# Fitting an antibody to an HxlR-type protein

The surface this antibody Fv covers is mostly helical, with leucines and valines among charged side chains and a short loop alongside. It belongs to a bacterial HTH hxlR-type domain-containing protein.

Target sequence: METQILPECPVETTLSLISNRWKVLIIRDLLTGKKRFGELKNSIGNISQKVLTSNLKDMKEAGLITRTVYAEVPPRVEYELTEMGLSLNTVLEAMVVWGKEYKKKQI

Starting antibody: VH: QVQLQESGPGLVKPSQTLSLTCSFSGFSFTNYFERIGWIRQPSGKGLEWLAYILYDDDSGYNPSLKSRLTISKDTSKNQVSLKITSVTAADTAVYFCAREELPEKAYWGQGTLVTVSS VL: DIQMTQSTSSLSASVGDRVTITCRASQRVGIMLAWYQQKPGKAVKLLIYYAKSLASGVPSRFSGSGSGTDYTLTISSLQQEDFATYFCQQSSSLPYTFGQGTKLEIK

Every structure and binding verdict here comes from computation, not measurement. Numbering runs sequentially along each chain, and antibody residues are marked heavy or light. Each round mutates the template, meaning the best design so far.

## Round 1

Is predicted binding enhanced by heavy Thr30→Ser/Tyr32→Gly?

Result: No, diminished. Heavy Thr30 has no stable contact, while heavy Tyr32 rests against target Val24 and Leu25. Glycine presumably forfeits that packing, though the variant cannot be placed reliably.

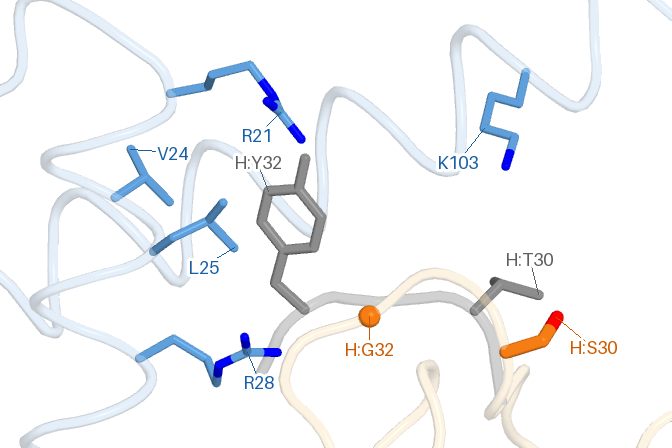
Heavy Thr30→Ser/Tyr32→Gly overlaid on the template's pose, with old side chains gray, new ones orange and target residues, including Val24 and Leu25, blue. Throughout, dashed lines are the polar contacts of just the one model drawn; the discussion ignores those that don't recur across predictions.

## Round 2

Is this binder improved by heavy Leu102→Ile/light Ser92→Thr?

Result: It appears not; predicted binding worsens. Heavy Leu102 lies against target Leu92 and Glu93, and light Ser92 bonds backbone to backbone with target Lys34. Both replacements branch near the backbone and may crowd these contacts, but their placement is uncertain.

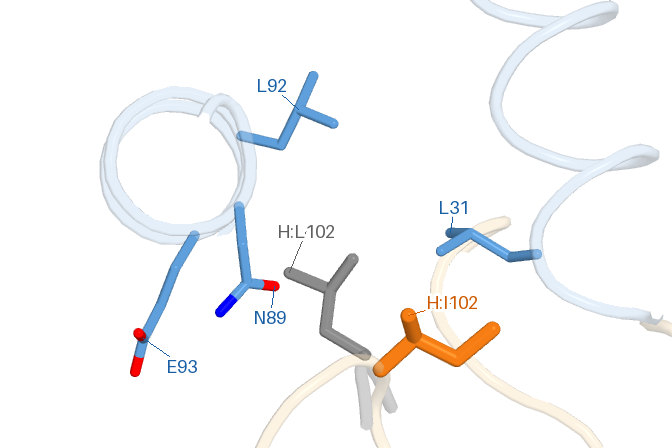
Heavy Leu102→Ile in the template's pose, near target Leu92 and Glu93.

## Round 3

Would heavy Tyr32→Leu/Pro103→Asn hurt the binder's grip?

Result: No, it is predicted to improve it greatly, and this becomes the template. Heavy Leu32 keeps target Leu25 but releases Val24. Where proline only grazes the target, heavy Asn103 hydrogen-bonds to the backbone of target Leu31, as heavy Arg35 now does too. These bonds may outweigh a lost salt bridge between heavy Glu101 and target Lys100, though neither mutation is tested alone.

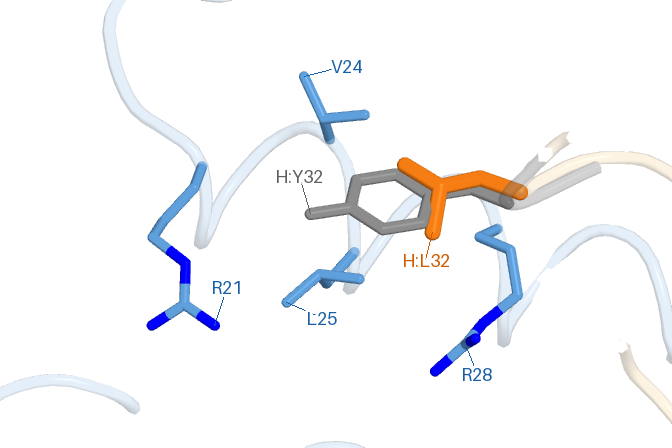
Heavy Tyr32→Leu beside target Val24 and Leu25.

## Round 4

Is modelled binding enhanced by heavy Asp56→Tyr/Leu102→Phe?

Result: No, essentially unaltered, so the template stays. Heavy position 56 gives up its salt bridge to target Arg28, while the larger heavy Phe102 keeps leucine's contacts and reaches target Val96. Loss and gain may cancel.

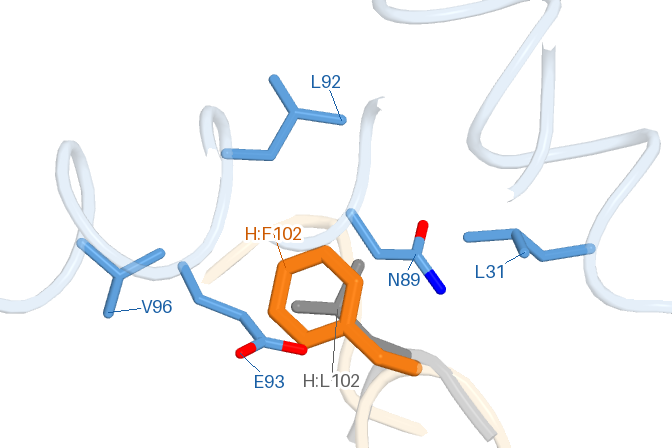
Heavy Leu102→Phe among target Leu92, Glu93 and Val96.

## Round 5

Is this binder improved by heavy Arg35→Val/Lys105→Ala?

Result: It appears not; predicted binding worsens sharply. No dependable pose emerges, but small nonpolar side chains can supply neither arginine's hydrogen bond to target Leu31 nor lysine's salt bridge to target Glu93.

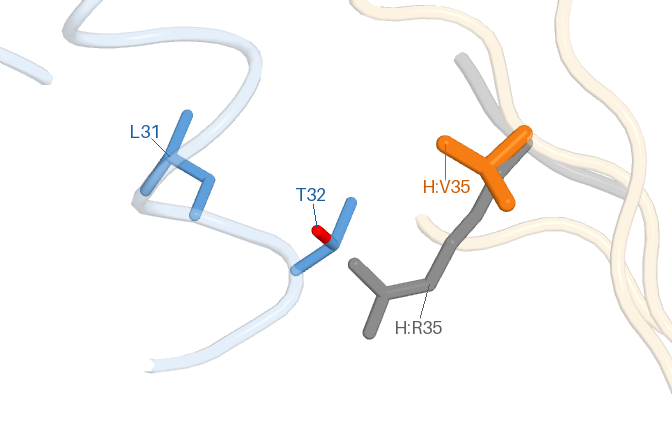
Heavy Arg35→Val in the template's pose, near target Leu31 and Thr32.

## Round 6

Would light Met32→Leu/Tyr96→Trp hurt the binder's grip?

Result: Yes, it is expected to weaken binding. Light Trp96 preserves tyrosine's contacts with target Thr32, but light Leu32 lacks methionine's contact with target Leu86. Both heavy-chain hydrogen bonds to target Leu31 also vanish.

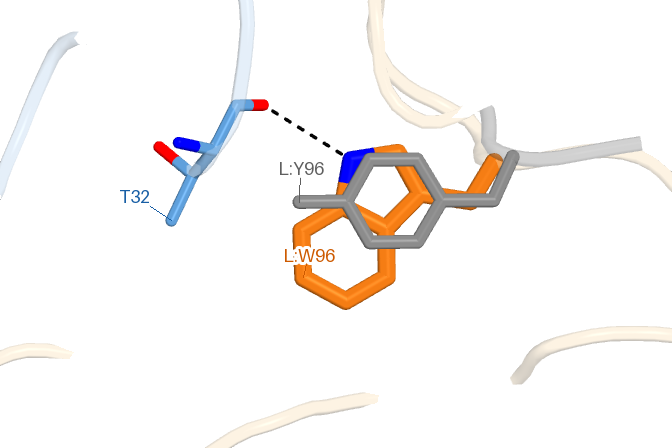
Light Tyr96→Trp beside target Thr32.

## Round 7

Is predicted binding enhanced by heavy Arg35→Tyr/light Arg28→Lys?

Result: No, greatly diminished. Heavy Tyr35 only brushes target Thr32 and drops the bond to target Leu31. Light Lys28, although still positive, loses arginine's salt bridge to target Glu80, perhaps for lack of reach.

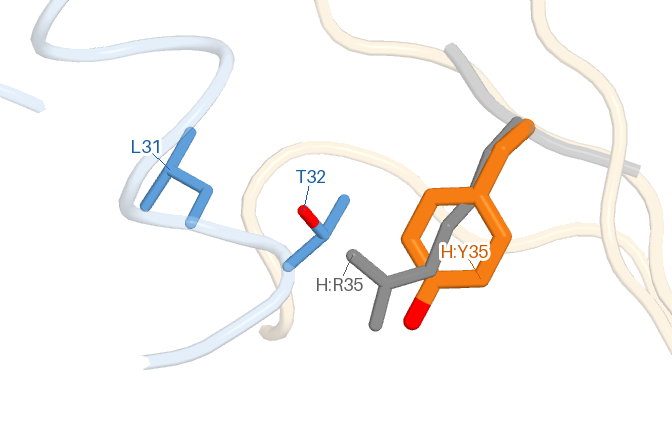
Heavy Arg35→Tyr beside target Leu31 and Thr32.

## Round 8

Is this binder improved by heavy Glu101→Ile/light Tyr96→Leu?

Result: It appears not; computed binding worsens. Heavy position 101 has little contact either way. Light Leu96, having no hydroxyl, loses the hydrogen bond to target Thr32's backbone, and heavy Arg35 and Tyr52 lose their hydrogen bonds nearby.

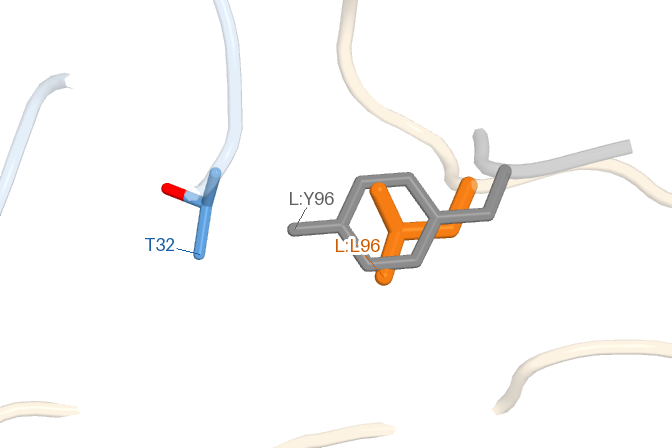
Light Tyr96→Leu beside target Thr32.

## Round 9

Would heavy Arg35→Ile/light Tyr96→Arg hurt the binder's grip?

Result: Yes, severely, according to the prediction. Light Arg96 takes over the bond to target Leu31 from heavy position 35, but target Thr32 loses its hydrogen bonds to both chains. Relocating the arginine seems a poor substitute for the original network.

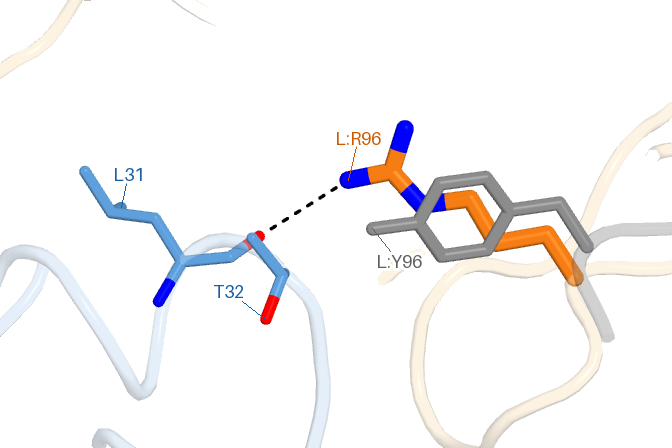
Light Tyr96→Arg beside target Leu31 and Thr32.

## Round 10

Is modelled binding enhanced by heavy Leu102→Ile/light Ser93→Asn?

Result: No, diminished. Light position 93 still touches target Lys34. Heavy Ile102 keeps leucine's packing partners but loses its backbone hydrogen bond to target Asn89, while heavy Asn103 switches from target Leu31 to Glu93. Isoleucine's branching may shift the loop.

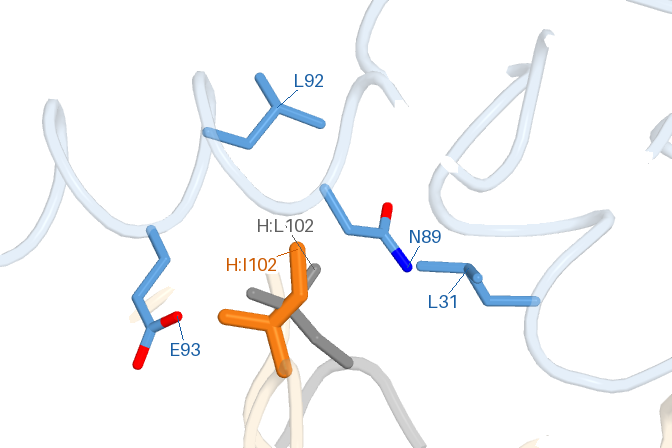
Heavy Leu102→Ile among target Asn89, Leu92 and Glu93.

## Round 11

Is this binder improved by heavy Tyr52→His/light Tyr50→Asp?

Result: It appears not; predicted binding falls steeply. Heavy Tyr52 hydrogen-bonds to target Thr32, and light Tyr50 covers target Leu86 and bonds to Asn89. The shorter histidine may miss its partner, and aspartate probably suits a leucine poorly, but the new pose is unreliable.

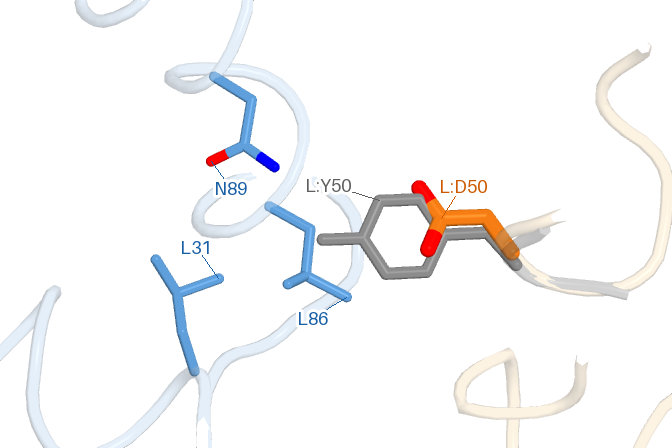
Light Tyr50→Asp in the template's pose, near target Leu86 and Asn89.

## Round 12

Would heavy Leu32→Gln/Arg35→Leu hurt the binder's grip?

Result: Yes, binding is predicted to be much weaker. With no trustworthy pose, the cause is inferred: polar glutamine replaces a nonpolar contact with target Leu25, and leucine cannot reproduce arginine's bond to target Leu31.

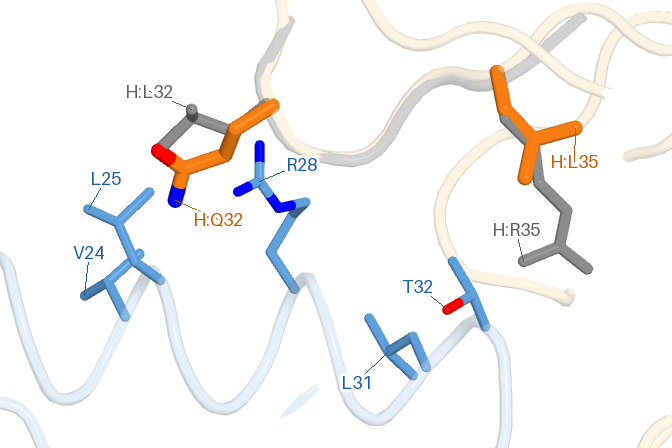
Heavy Leu32→Gln/Arg35→Leu in the template's pose, near target Leu25 and Leu31.

## Round 13

Is computed binding enhanced by heavy Leu32→Tyr/Glu104→Gly?

Result: No, greatly diminished. The starting tyrosine returns in place of the leucine on target Leu25. Glycine removes a side chain that touches target Asn89 and may loosen the loop, though the variant's own contacts remain uncertain.

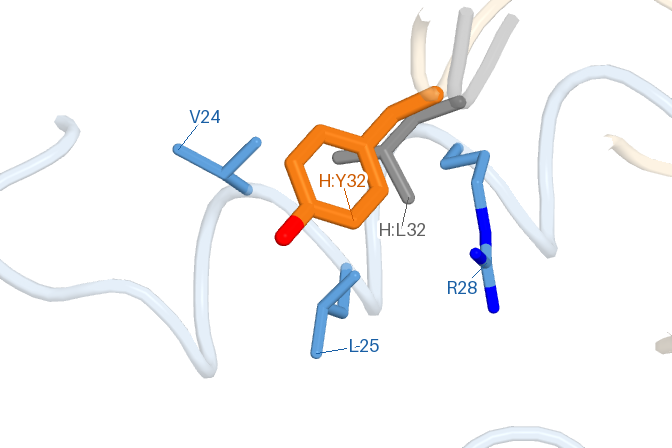
Heavy Leu32→Tyr beside target Val24 and Leu25.

## Round 14

Is this binder improved by heavy Leu102→Ile/light Ser53→Leu?

Result: It appears not; modelled binding worsens. Light position 53 makes no lasting contact in either form. Heavy Ile102 again loses the backbone bond to target Asn89, and heavy Asn103 again leaves target Leu31, deepening suspicion of isoleucine.

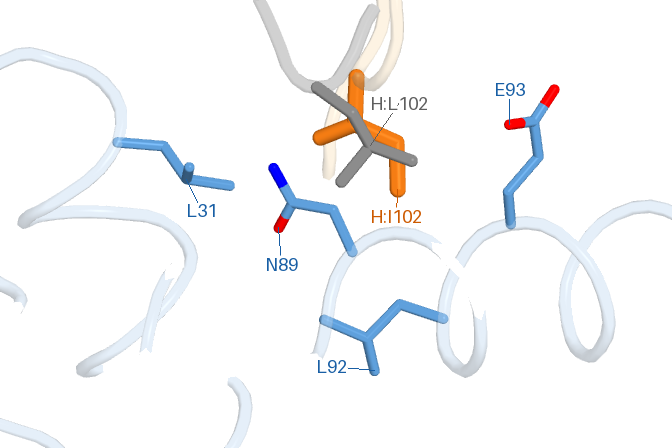
Heavy Leu102→Ile among target Leu31, Asn89 and Leu92.

## Round 15

Would heavy Asp56→Thr/Glu104→Gln hurt the binder's grip?

Result: Yes, a large loss is predicted. Heavy Thr56 gives up the salt bridge to target Arg28. Heavy Gln104 leaves target Asn89 and bonds to target Glu93, easing a like-charge pairing. Since round 4 tolerates losing that bridge, the contacts do not fully explain the drop.

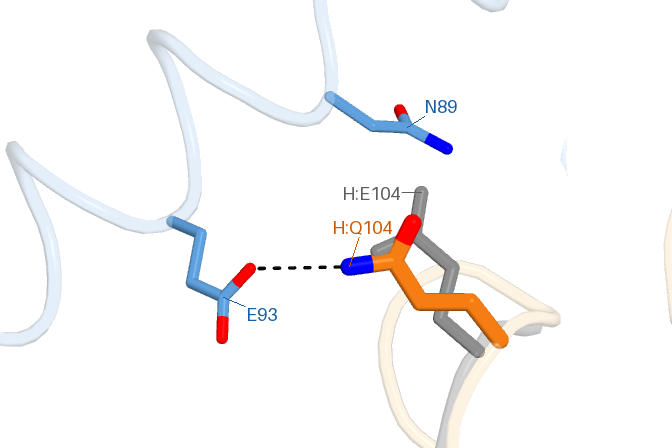
Heavy Glu104→Gln beside target Asn89 and Glu93.

## Round 16

Is predicted binding enhanced by heavy Glu101→Ser/light Ile31→Glu?

Result: No, sharply diminished. Heavy position 101 stays marginal. Light Ile31 sits against target Glu83 and Leu86, and its replacement brings a negative charge close to that glutamate, a likely repulsion. Heavy Asn103 and Glu104 also lose hydrogen bonds.

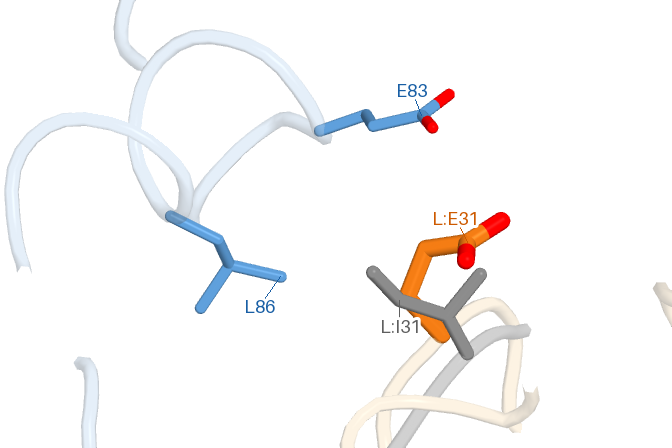
Light Ile31→Glu beside target Glu83 and Leu86.

## Round 17

Is this binder improved by heavy Asp58→Val/light Ile31→Leu?

Result: It appears so; predicted binding strengthens, and both mutations enter the template. Heavy Val58 still touches target Ser43, giving up a hydrogen bond there but removing a negative charge near target Asp29. Light Leu31 keeps isoleucine's contacts, so relieved repulsion is a plausible, unproven cause.

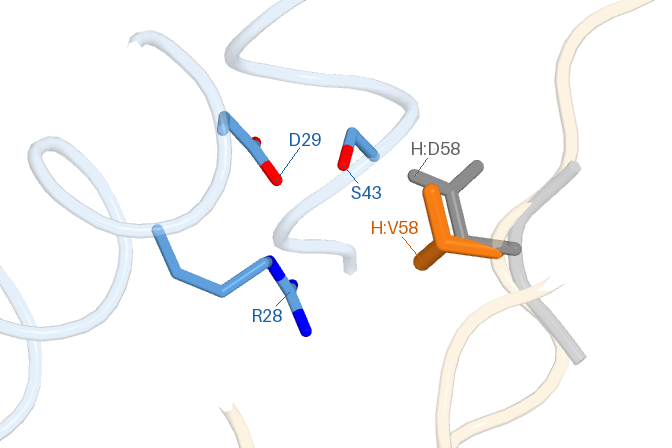
Heavy Asp58→Val beside target Asp29 and Ser43.

## Round 18

Would heavy Thr30→Asp/Glu104→Thr hurt the binder's grip?

Result: No, it is expected to improve it, and both are kept. Neither old residue holds a steady contact in this template. Heavy Asp30 now grazes positive target Lys100, and heavy Thr104 settles against target Asn89. Either charge attraction or added packing may help.

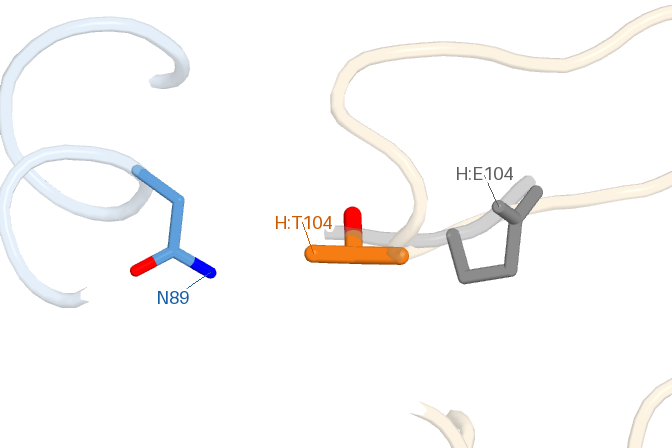
Heavy Glu104→Thr beside target Asn89.

## What this target wants

The round 18 variant ranks best, with predicted binding far better than the start and a confidently modelled interface. It carries heavy Thr30→Asp/Tyr32→Leu/Asp58→Val/Pro103→Asn/Glu104→Thr and light Ile31→Leu.

Final antibody: VH: QVQLQESGPGLVKPSQTLSLTCSFSGFSFDNLFERIGWIRQPSGKGLEWLAYILYDDVSGYNPSLKSRLTISKDTSKNQVSLKITSVTAADTAVYFCAREELNTKAYWGQGTLVTVSS VL: DIQMTQSTSSLSASVGDRVTITCRASQRVGLMLAWYQQKPGKAVKLLIYYAKSLASGVPSRFSGSGSGTDYTLTISSLQQEDFATYFCQQSSSLPYTFGQGTKLEIK

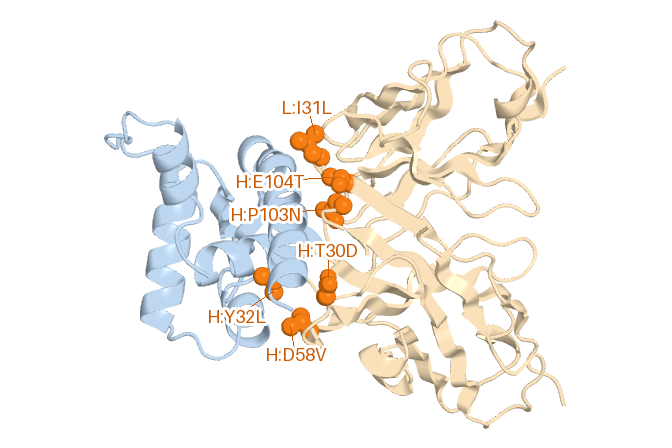
The final complex, with the target pale blue, the binder pale orange and side chains that differ from the start as orange spheres.

Because mutations come in pairs, preferences at single positions are inferences. The predictions favor hydrogen-bond donors around target Leu31 and Thr32: heavy Arg35 and Asn103 for the leucine's backbone, and heavy Tyr52 and light Tyr96 for the threonine. Every variant lacking heavy Arg35 fares far worse.

Around that network, they favor hydrophobic packing. Heavy Leu32 meets target Leu25, heavy Phe33 and Leu102 share target Leu92, and light Leu31, Met32 and Tyr50 surround target Leu86. The best design also pairs heavy Asp56 with target Arg28, light Arg28 with target Glu80, and light Lys52 with target Glu83, while placing small, uncharged valine and threonine at heavy 58 and 104.

The predictions argue against acidic side chains at light 31, light 50 and heavy 58, isoleucine at heavy 102, glycine or glutamine at heavy 32 and 104, and mutations that break the hydrogen bonds to target Leu31 and Thr32.